# Refining a minibinder against a bacterial ferredoxin

A lone tryptophan stands out in this binding site, sitting on a loop amid many acidic side chains. It belongs to the target, the ferredoxin of a bacterial isoprene monooxygenase. The binder is a helical protein of 89 residues. All structures and binding outcomes here are predicted, not measured.

Target sequence: MADGQDNDFVDLISEDELWNDEMESFDVGDDEVLLMKVNGEVRAYDGICPHQSISLIEGEFDNGVLTCRAHEWQFDALTGAGINPRDTCLIRHDVRIVDGVIQVRLKSPAQAQH

Starting binder: QLKLLNEATLDRFVKHAMKKFNRRVKRHYSPNFDREEIEQEIREFVIREWEKFQRQNGPIDEDVFQRIFNRDAREFLRDLLRRHGLRRR

This is the structural model for those sequences.
């Protein structure tokens, strides 16, 4: 029948409300989602740093690099891949734009990390 | 000779920052804050950032200013929430 895409996607904000080189956090159910725009491309990640339970929105984002506030772990904002340390990555969620609205569908940690 | 930010552009940046503030308030304990005071502080921040950047770089491209503004606004909004007693849940 209908695929899970439409049933699982939730609206976050209008794409015009997220400027380039900006990040914002949202609560989706019990989960925190970090939304970023880099080079005009929108990315959605789990909002909690994989090292410690701190919100990534509290960190720094500059020149395509997300830096967690706690131990200054760094991630490539386009790919979610760890820069320092390199053996980690952000949990990436599905994102799409429908009628000018950014929507997200959450992936479980097991589905995203492998 | 500094050029003033035109009113429509100022309003656009203020509106953007107010929307970010309002979204973040939902994720904090929100005892009591005056929305008009918050908007005024944000407006003053936008004006200060414009003047600072113009002094350092001369006449500027709005796209360049927007990028610098977005960077500085994150710390400003964090401090604004803290100064008004809004603590992360």
């Amino acid at each position: 029948m209908a695929d899970g895409q439409d049933n699982d996607f939730v609206d976050l904000i209008s794409e015009d409300e997220l400027w380039n080189d900006e990040m914002e956090s949202f609560d989706v159910g019990d989960d925190e989602v970090l939304l970023m725009k880099v080079n005009g491309e929108v990315r959605a990640y789990d909002g909690i740093c994989p090292h410690q339970s701190i919100s990534l929105i509290e960190g720094e984002f500059d020149n395509g690099v997300l830096t967690c506030r706690a131990h200054e772990w760094q991630f490539d904002a386009l790919t979610g891949a760890g820069i320092n340390p390199r053996d980690t990555c952000l949990i990436r969620h599905d994102v799409r734009i429908v009628d000018g609205v950014i929507q997200v569908r959450l992936k479980s940690p097991a589905q995203a990390q492998h | 000779q500094l050029k003033l930010l035109n009113e429509a552009t100022l309003d656009r940046f203020v509106k953007h920052a107010m929307k970010k503030f309002n979204r973040r308030v939902k994720r904090h304990y929100s005892p009591n804050f005056d929305r008009e005071e918050i908007e005024q502080e944000i407006r003053e921040f936008v004006i200060r950032e414009w003047e600072k950047f113009q002094r350092q770089n001369g006449p500027i491209d709005e796209d360049v200013f927007q990028r610098i503004f977005n960077r500085d606004a994150r710390e400003f909004l964090r401090d604004l929430l803290r100064r008004h007693g809004l603590r992360r849940r």

Each step mutates the best design so far. Mutated residues are always the binder's, and the partners they contact are the target's.

## 1. Arg78 to Glu

Arg78, on helix 3, forms a salt bridge with Glu58 and a hydrogen bond to the Gly59 backbone. If you change it to Glu, predicted binding goes down. Glu78 finds no lasting partner, probably because it puts negative charge beside target acids. Arg78 stays.

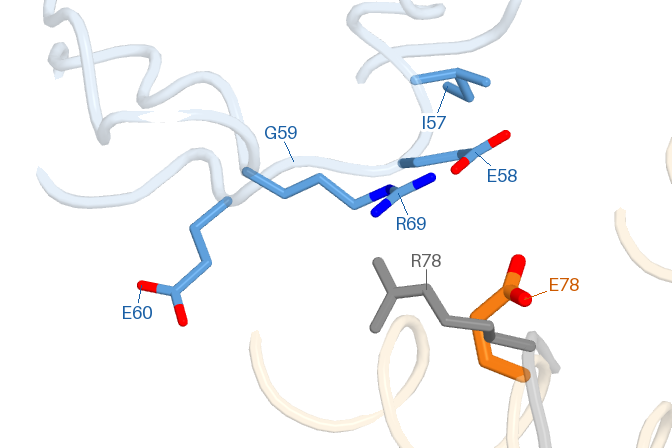
Arg78 to Glu near target Glu58 and Gly59, with the old side chain gray, the new one orange and target residues blue. Each close-up shows one of several predicted models, with close polar atoms joined by dashes; the text goes by what most predictions agree on, which may be fewer bonds.

## 2. Lys20 to Ile, Arg23 to His, Arg24 to Lys, Phe69 to Met

On helix 1, Lys20 forms salt bridges with Glu22 and Glu24, Arg23 with Glu17 and Glu24, and Arg24 with Glu24. Phe69, on helix 3, rests against Trp19. The variant is predicted to be a far worse binder and is dropped. It cannot be placed reliably on the target, plausibly for want of those salt bridges.

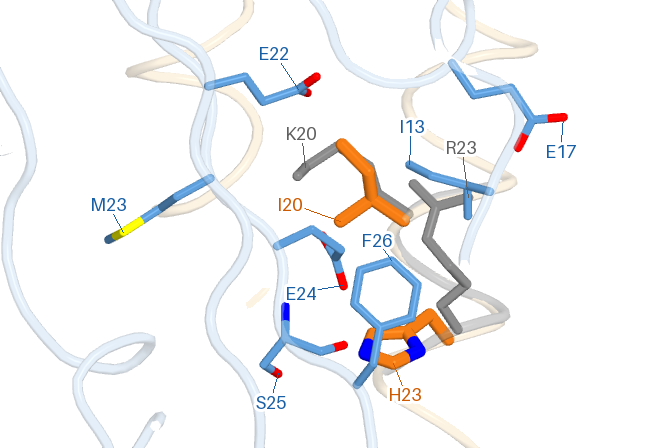
Arg23 to His and Lys20 to Ile, overlaid on the earlier pose, near target Glu17, Glu22 and Glu24.

## 3. Phe13 to Trp, Lys19 to His, Lys20 to Asn, Arg27 to Lys

Along helix 1, Phe13 touches Trp19, while Lys19 pairs with Glu17, Lys20 with Glu22 and Glu24, and Arg27 with Asp27 and Glu32. In this model, the mutations leave the binder far worse at binding. No dependable complex emerges, perhaps because positive charge is lost. The starting design stands.

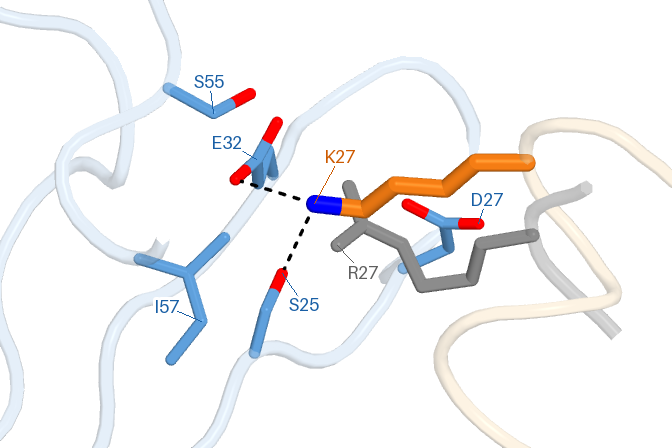
Arg27 to Lys near target Ser25, Asp27 and Glu32.

## 4. Arg74 to Gln

Arg74, on helix 3, lies against Met23 and Phe61 and hydrogen-bonds to the latter's backbone. The prediction for Gln is a gain, making this the best design so far. Gln74 keeps only the Met23 contact, while binder Arg71 now reaches Asp62. A shorter, uncharged side chain may better suit this partly hydrophobic spot.

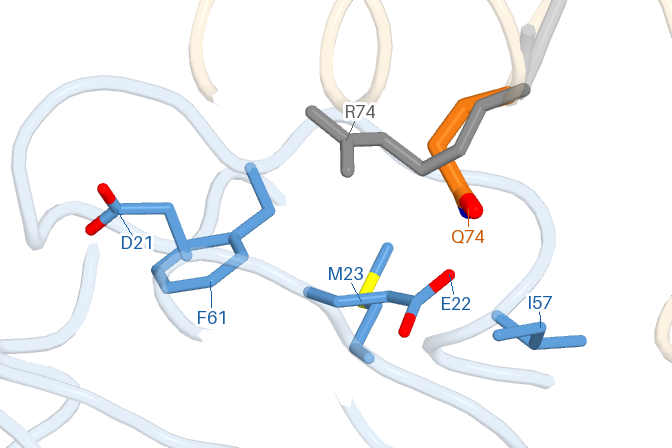
Arg74 to Gln near target Met23 and Phe61.

## 5. Phe69 to Asn

Phe69 sets its ring against Trp19. If you swap it for Asn, predicted binding falls. The small polar side chain makes no steady contact, suggesting that hydrophobic cover for the tryptophan matters. Phe69 is retained.

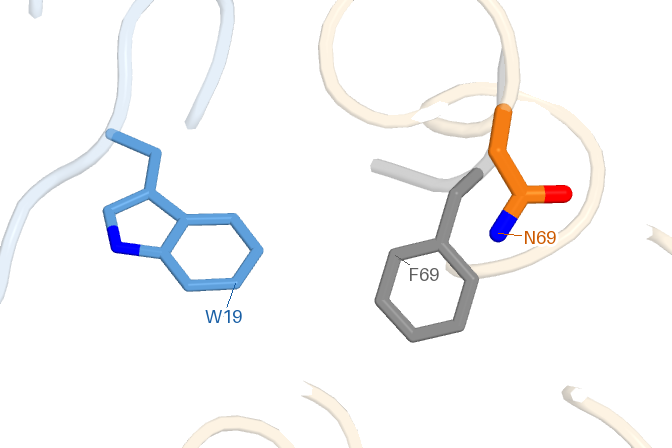
Phe69 to Asn beside target Trp19.

## 6. Asn70 to Val

Asn70, on helix 3, hydrogen-bonds to the Asn20 backbone and touches Glu22. With Val, the design is expected to be a better binder, and it is carried forward. Val70 nestles against Trp19, Asp21 and Glu22. Extra nonpolar packing on the tryptophan seems to outweigh the lost hydrogen bond.

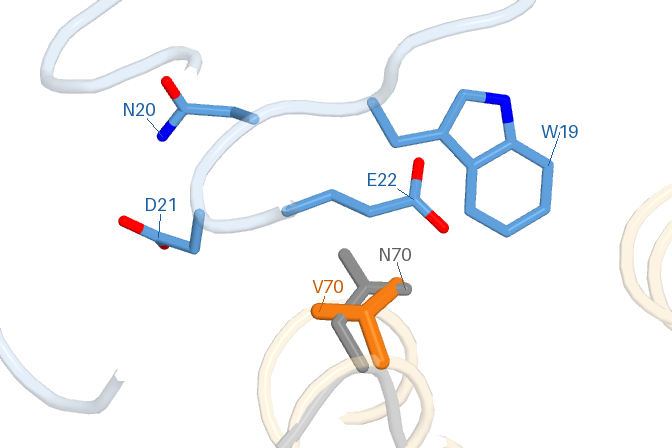
Asn70 to Val near target Trp19, Asn20, Asp21 and Glu22.

## 7. Gln74 to Glu

Gln74 leans on Met23. In this model, Glu appears to leave binding about the same, so Gln stays. Glu74 keeps that contact, hinting that size matters more here than charge.

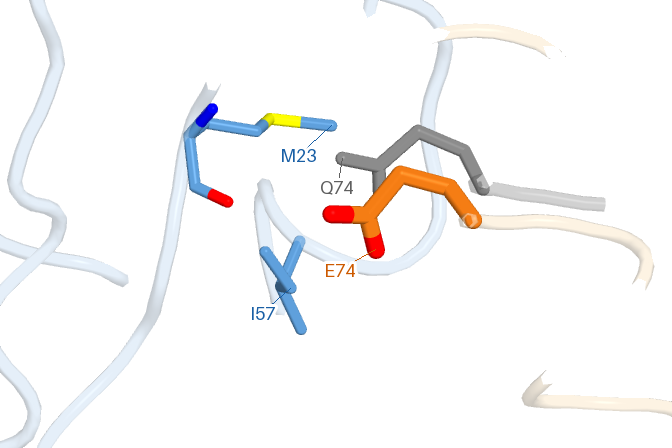
Gln74 to Glu near target Met23 and Ile57.

## 8. Lys20 to Trp

Lys20 bridges Glu22 and Glu24 and hydrogen-bonds to the Met23 backbone. The computed result for Trp is a loss. Trp20 contacts Trp19 and hydrogen-bonds to Glu22, but this apparently cannot replace the lysine's charge pairing and backbone bond. Lys20 remains.

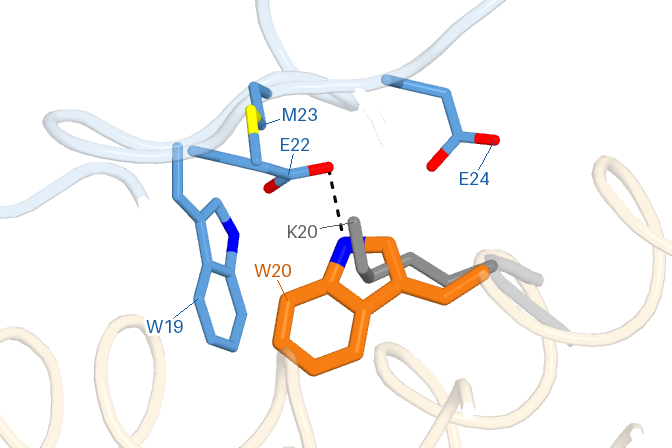
Lys20 to Trp near target Trp19, Glu22, Met23 and Glu24.

## 9. Lys20 to Gln, Arg23 to Phe, Gln66 to Asn, Arg67 to Lys

Lys20 and Arg23 together engage Glu17, Glu22 and Glu24. On helix 3, Gln66 touches Trp19 and Arg67 touches Asp21. If you make these mutations, predicted binding drops sharply, so none is kept. The binder's placement becomes uncertain, probably in part because Gln and Phe cannot form salt bridges.

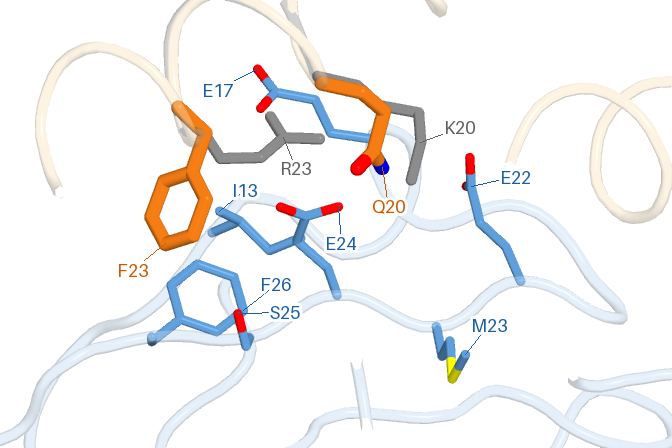
Lys20 to Gln and Arg23 to Phe, overlaid on the earlier pose, near target Glu17, Glu22, Glu24 and Phe26.

## 10. His16 to Thr, Lys20 to Asn, Gln66 to Trp, Arg88 to Ser

His16, on helix 1, and Gln66 both touch Trp19, and His16 shares Glu22 with Lys20. Arg88, in a loop, bonds to Glu32 and Ser55. The model makes this a much poorer binder, and it is discarded. No trustworthy pose remains. Weakened bonding around Glu22 is one possible cause.

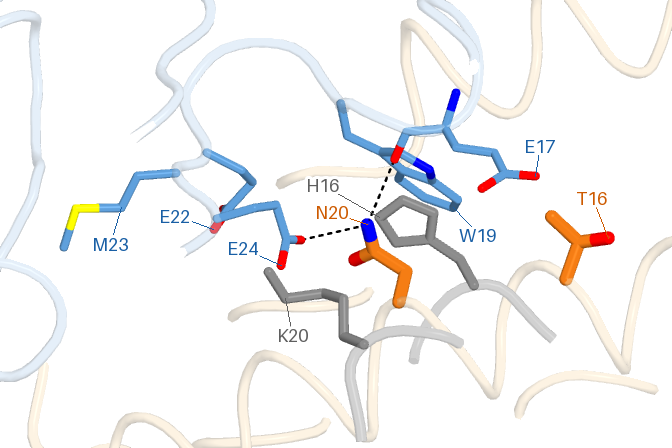
Lys20 to Asn and His16 to Thr near target Trp19, Glu22 and Glu24.

## 11. Phe13 to Tyr, Lys19 to Arg, Val25 to Ala, Arg67 to Tyr

Phe13 touches Trp19, Lys19 pairs with Glu17, and Arg67 rests on Asp21. Val25, on helix 1, has no regular partner. In this model, the combination appears to improve binding, and it becomes the best design so far.

Tyr13 still meets Trp19, Arg19 touches Glu17 without a salt bridge, and Ala25 stays uninvolved. Tyr67 keeps Asp21 and adds hydrogen bonds to Asp62 and the Asn63 backbone, while binder Gln74 moves from Met23 to Phe61. Tyrosine's ability to both pack and hydrogen-bond may help, but no mutation can be credited alone.

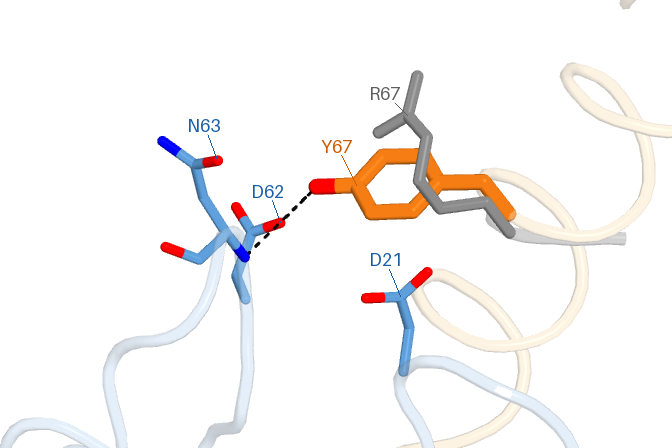
Arg67 to Tyr near target Asp21, Asp62 and Asn63.

## 12. Asp61 to Thr

Asp61 sits in a binder loop without a steady target partner. The prediction for Thr is essentially no change, so Asp stays. Thr61 is equally uninvolved, and contact changes elsewhere, including a lost salt bridge from binder Arg78 to Glu60, have little apparent net effect.

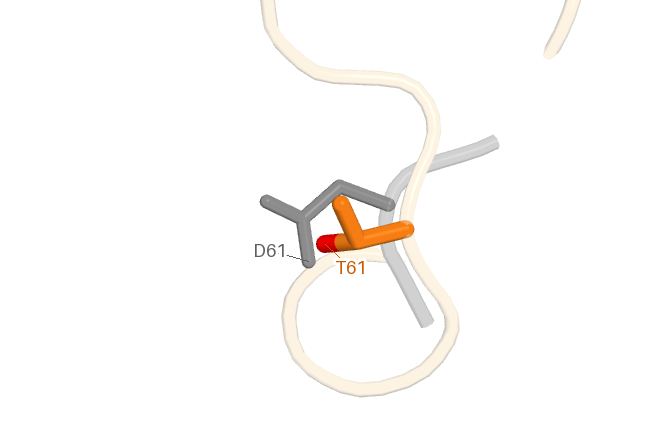
Asp61 to Thr, with no target residue close enough to draw.

## 13. Gln66 to Glu, Tyr67 to Ala, Val70 to Ala, Arg88 to Glu

Gln66 and Val70 touch Trp19, Tyr67 spans Asp21, Asp62 and Asn63, and Arg88 now lies against Glu58. If you make these substitutions, predicted binding falls steeply, and they are dropped. Glu66 still meets Trp19, but Ala67 only grazes the target, Ala70 contacts just Glu22, and Glu88 sits near the like-charged Glu58. Lost packing and repulsion may both contribute.

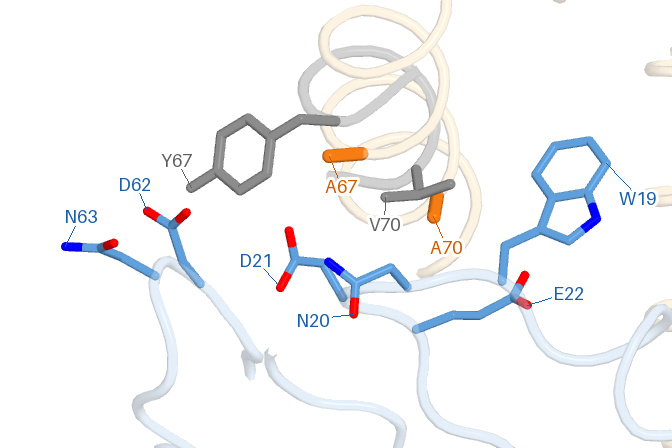
Val70 to Ala and Tyr67 to Ala near target Trp19, Asp21, Asp62 and Asn63.

## 14. Asn57 to His, Ile60 to Leu, Tyr67 to His, Val70 to Ala

Asn57, on helix 2, and Ile60, in a loop, lack steady target contacts. Tyr67 reaches Asp21, Asp62 and Asn63, while Val70 covers Trp19 and Asp21. This variant is expected to bind less well and is set aside. His67 bonds to Asp21 but misses Asp62 and Asn63, and Ala70 again loses Trp19. Both may be too short, while positions 57 and 60 remain uninvolved.

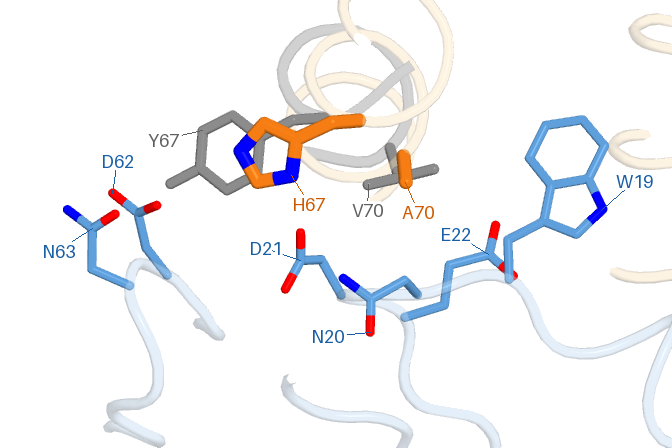
Val70 to Ala and Tyr67 to His near target Trp19, Asp21, Asp62 and Asn63.

## 15. Lys20 to Arg, Arg23 to Phe, Arg27 to Met, Gln66 to Arg

Lys20, Arg23 and Arg27 pair with acids from Glu17 to Glu32, and Gln66 touches Trp19. In this model, the mutations leave binding far weaker, so none is adopted. The pose shifts: Arg20 moves to Met23, Ile57 and Gly59, and Phe23 and Met27 disengage, although Arg66 keeps Trp19. The lost salt bridges probably held helix 1 in register.

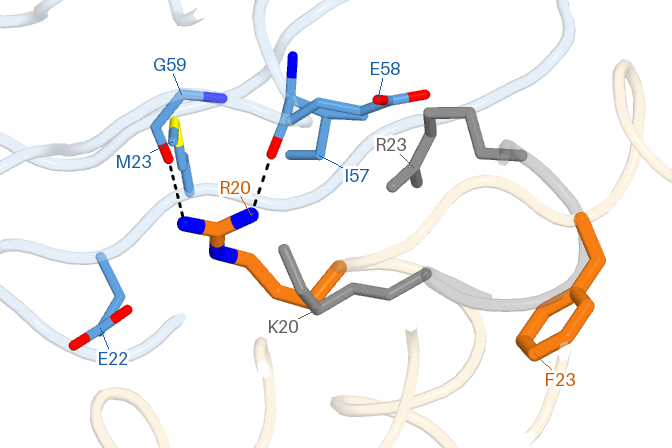
Lys20 to Arg and Arg23 to Phe, with the old binder overlaid on the new pose, near target Met23, Ile57 and Gly59.

## 16. Ile38 to Val

Ile38, on helix 2, has no lasting contact with the target. The computed outcome for Val is no real change, and Ile stays. Val38 also lacks a partner, so trimming one carbon presumably matters little.

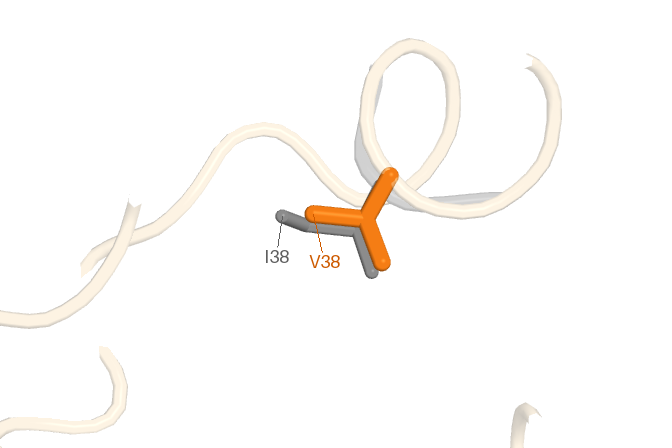
Ile38 to Val, with no target residue near enough to show.

## 17. Arg12 to Leu, His16 to Arg, Lys20 to Arg, Arg23 to Gly

On helix 1, Arg12 and His16 touch Trp19, while Lys20 and Arg23 pair with the glutamates. If you mutate all four, predicted binding plunges, and the variant is rejected. No reliable pose is found. Glycine cannot form the salt bridges of Arg23 and may loosen the helix, though the other mutations could share the blame.

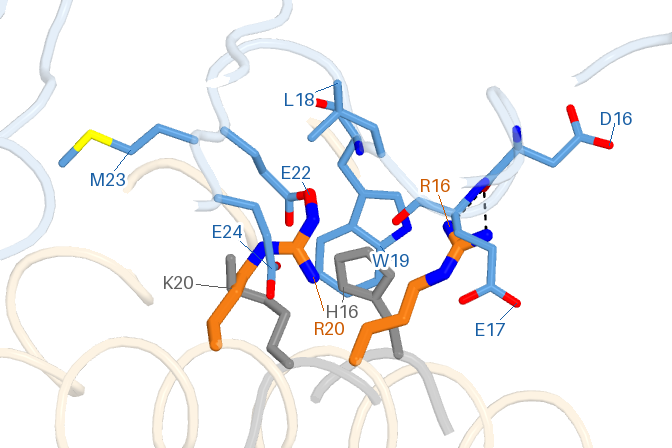
Lys20 to Arg and His16 to Arg near target Trp19, Glu22 and Glu24.

## The final design

The best design overall comes from step 11 and is predicted to bind far better than the start, with a confidently modelled interface. It carries Phe13 to Tyr, Lys19 to Arg, Val25 to Ala, Arg67 to Tyr, Asn70 to Val and Arg74 to Gln.

Final binder: QLKLLNEATLDRYVKHAMRKFNRRAKRHYSPNFDREEIEQEIREFVIREWEKFQRQNGPIDEDVFQYIFVRDAQEFLRDLLRRHGLRRR

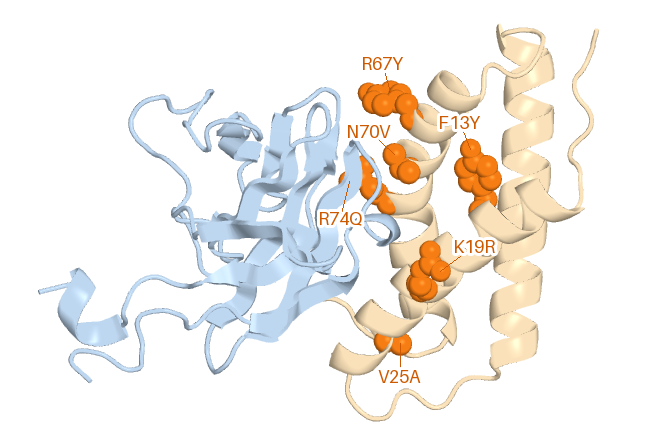
The final complex, with the target pale blue, the binder pale orange and side chains that differ from the start as orange spheres.

## What this target wants

The predictions favor positive side chains facing the target's acids: Lys20 at Glu22 and Glu24, Arg23 at Glu17 and Glu24, Arg27 at Asp27 and Glu32, and Arg78 near Glu58 and Glu60. Single mutations support Lys20 and Arg78, whereas the evidence for Arg23 and Arg27 comes from combinations.

They also favor hydrophobic cover for target Trp19 from binder Phe69 and Val70, with Arg12, Tyr13, His16 and Gln66 around it. Position 74 suits a medium-sized Gln or Glu, and Tyr67 plausibly helps by reaching from Asp21 to Asp62 and Asn63.

The predictions argue against an acid at binder position 78, a small polar residue at 69, shrinking 67 and 70 together, and stripping helix 1 of the basic residues that face the target.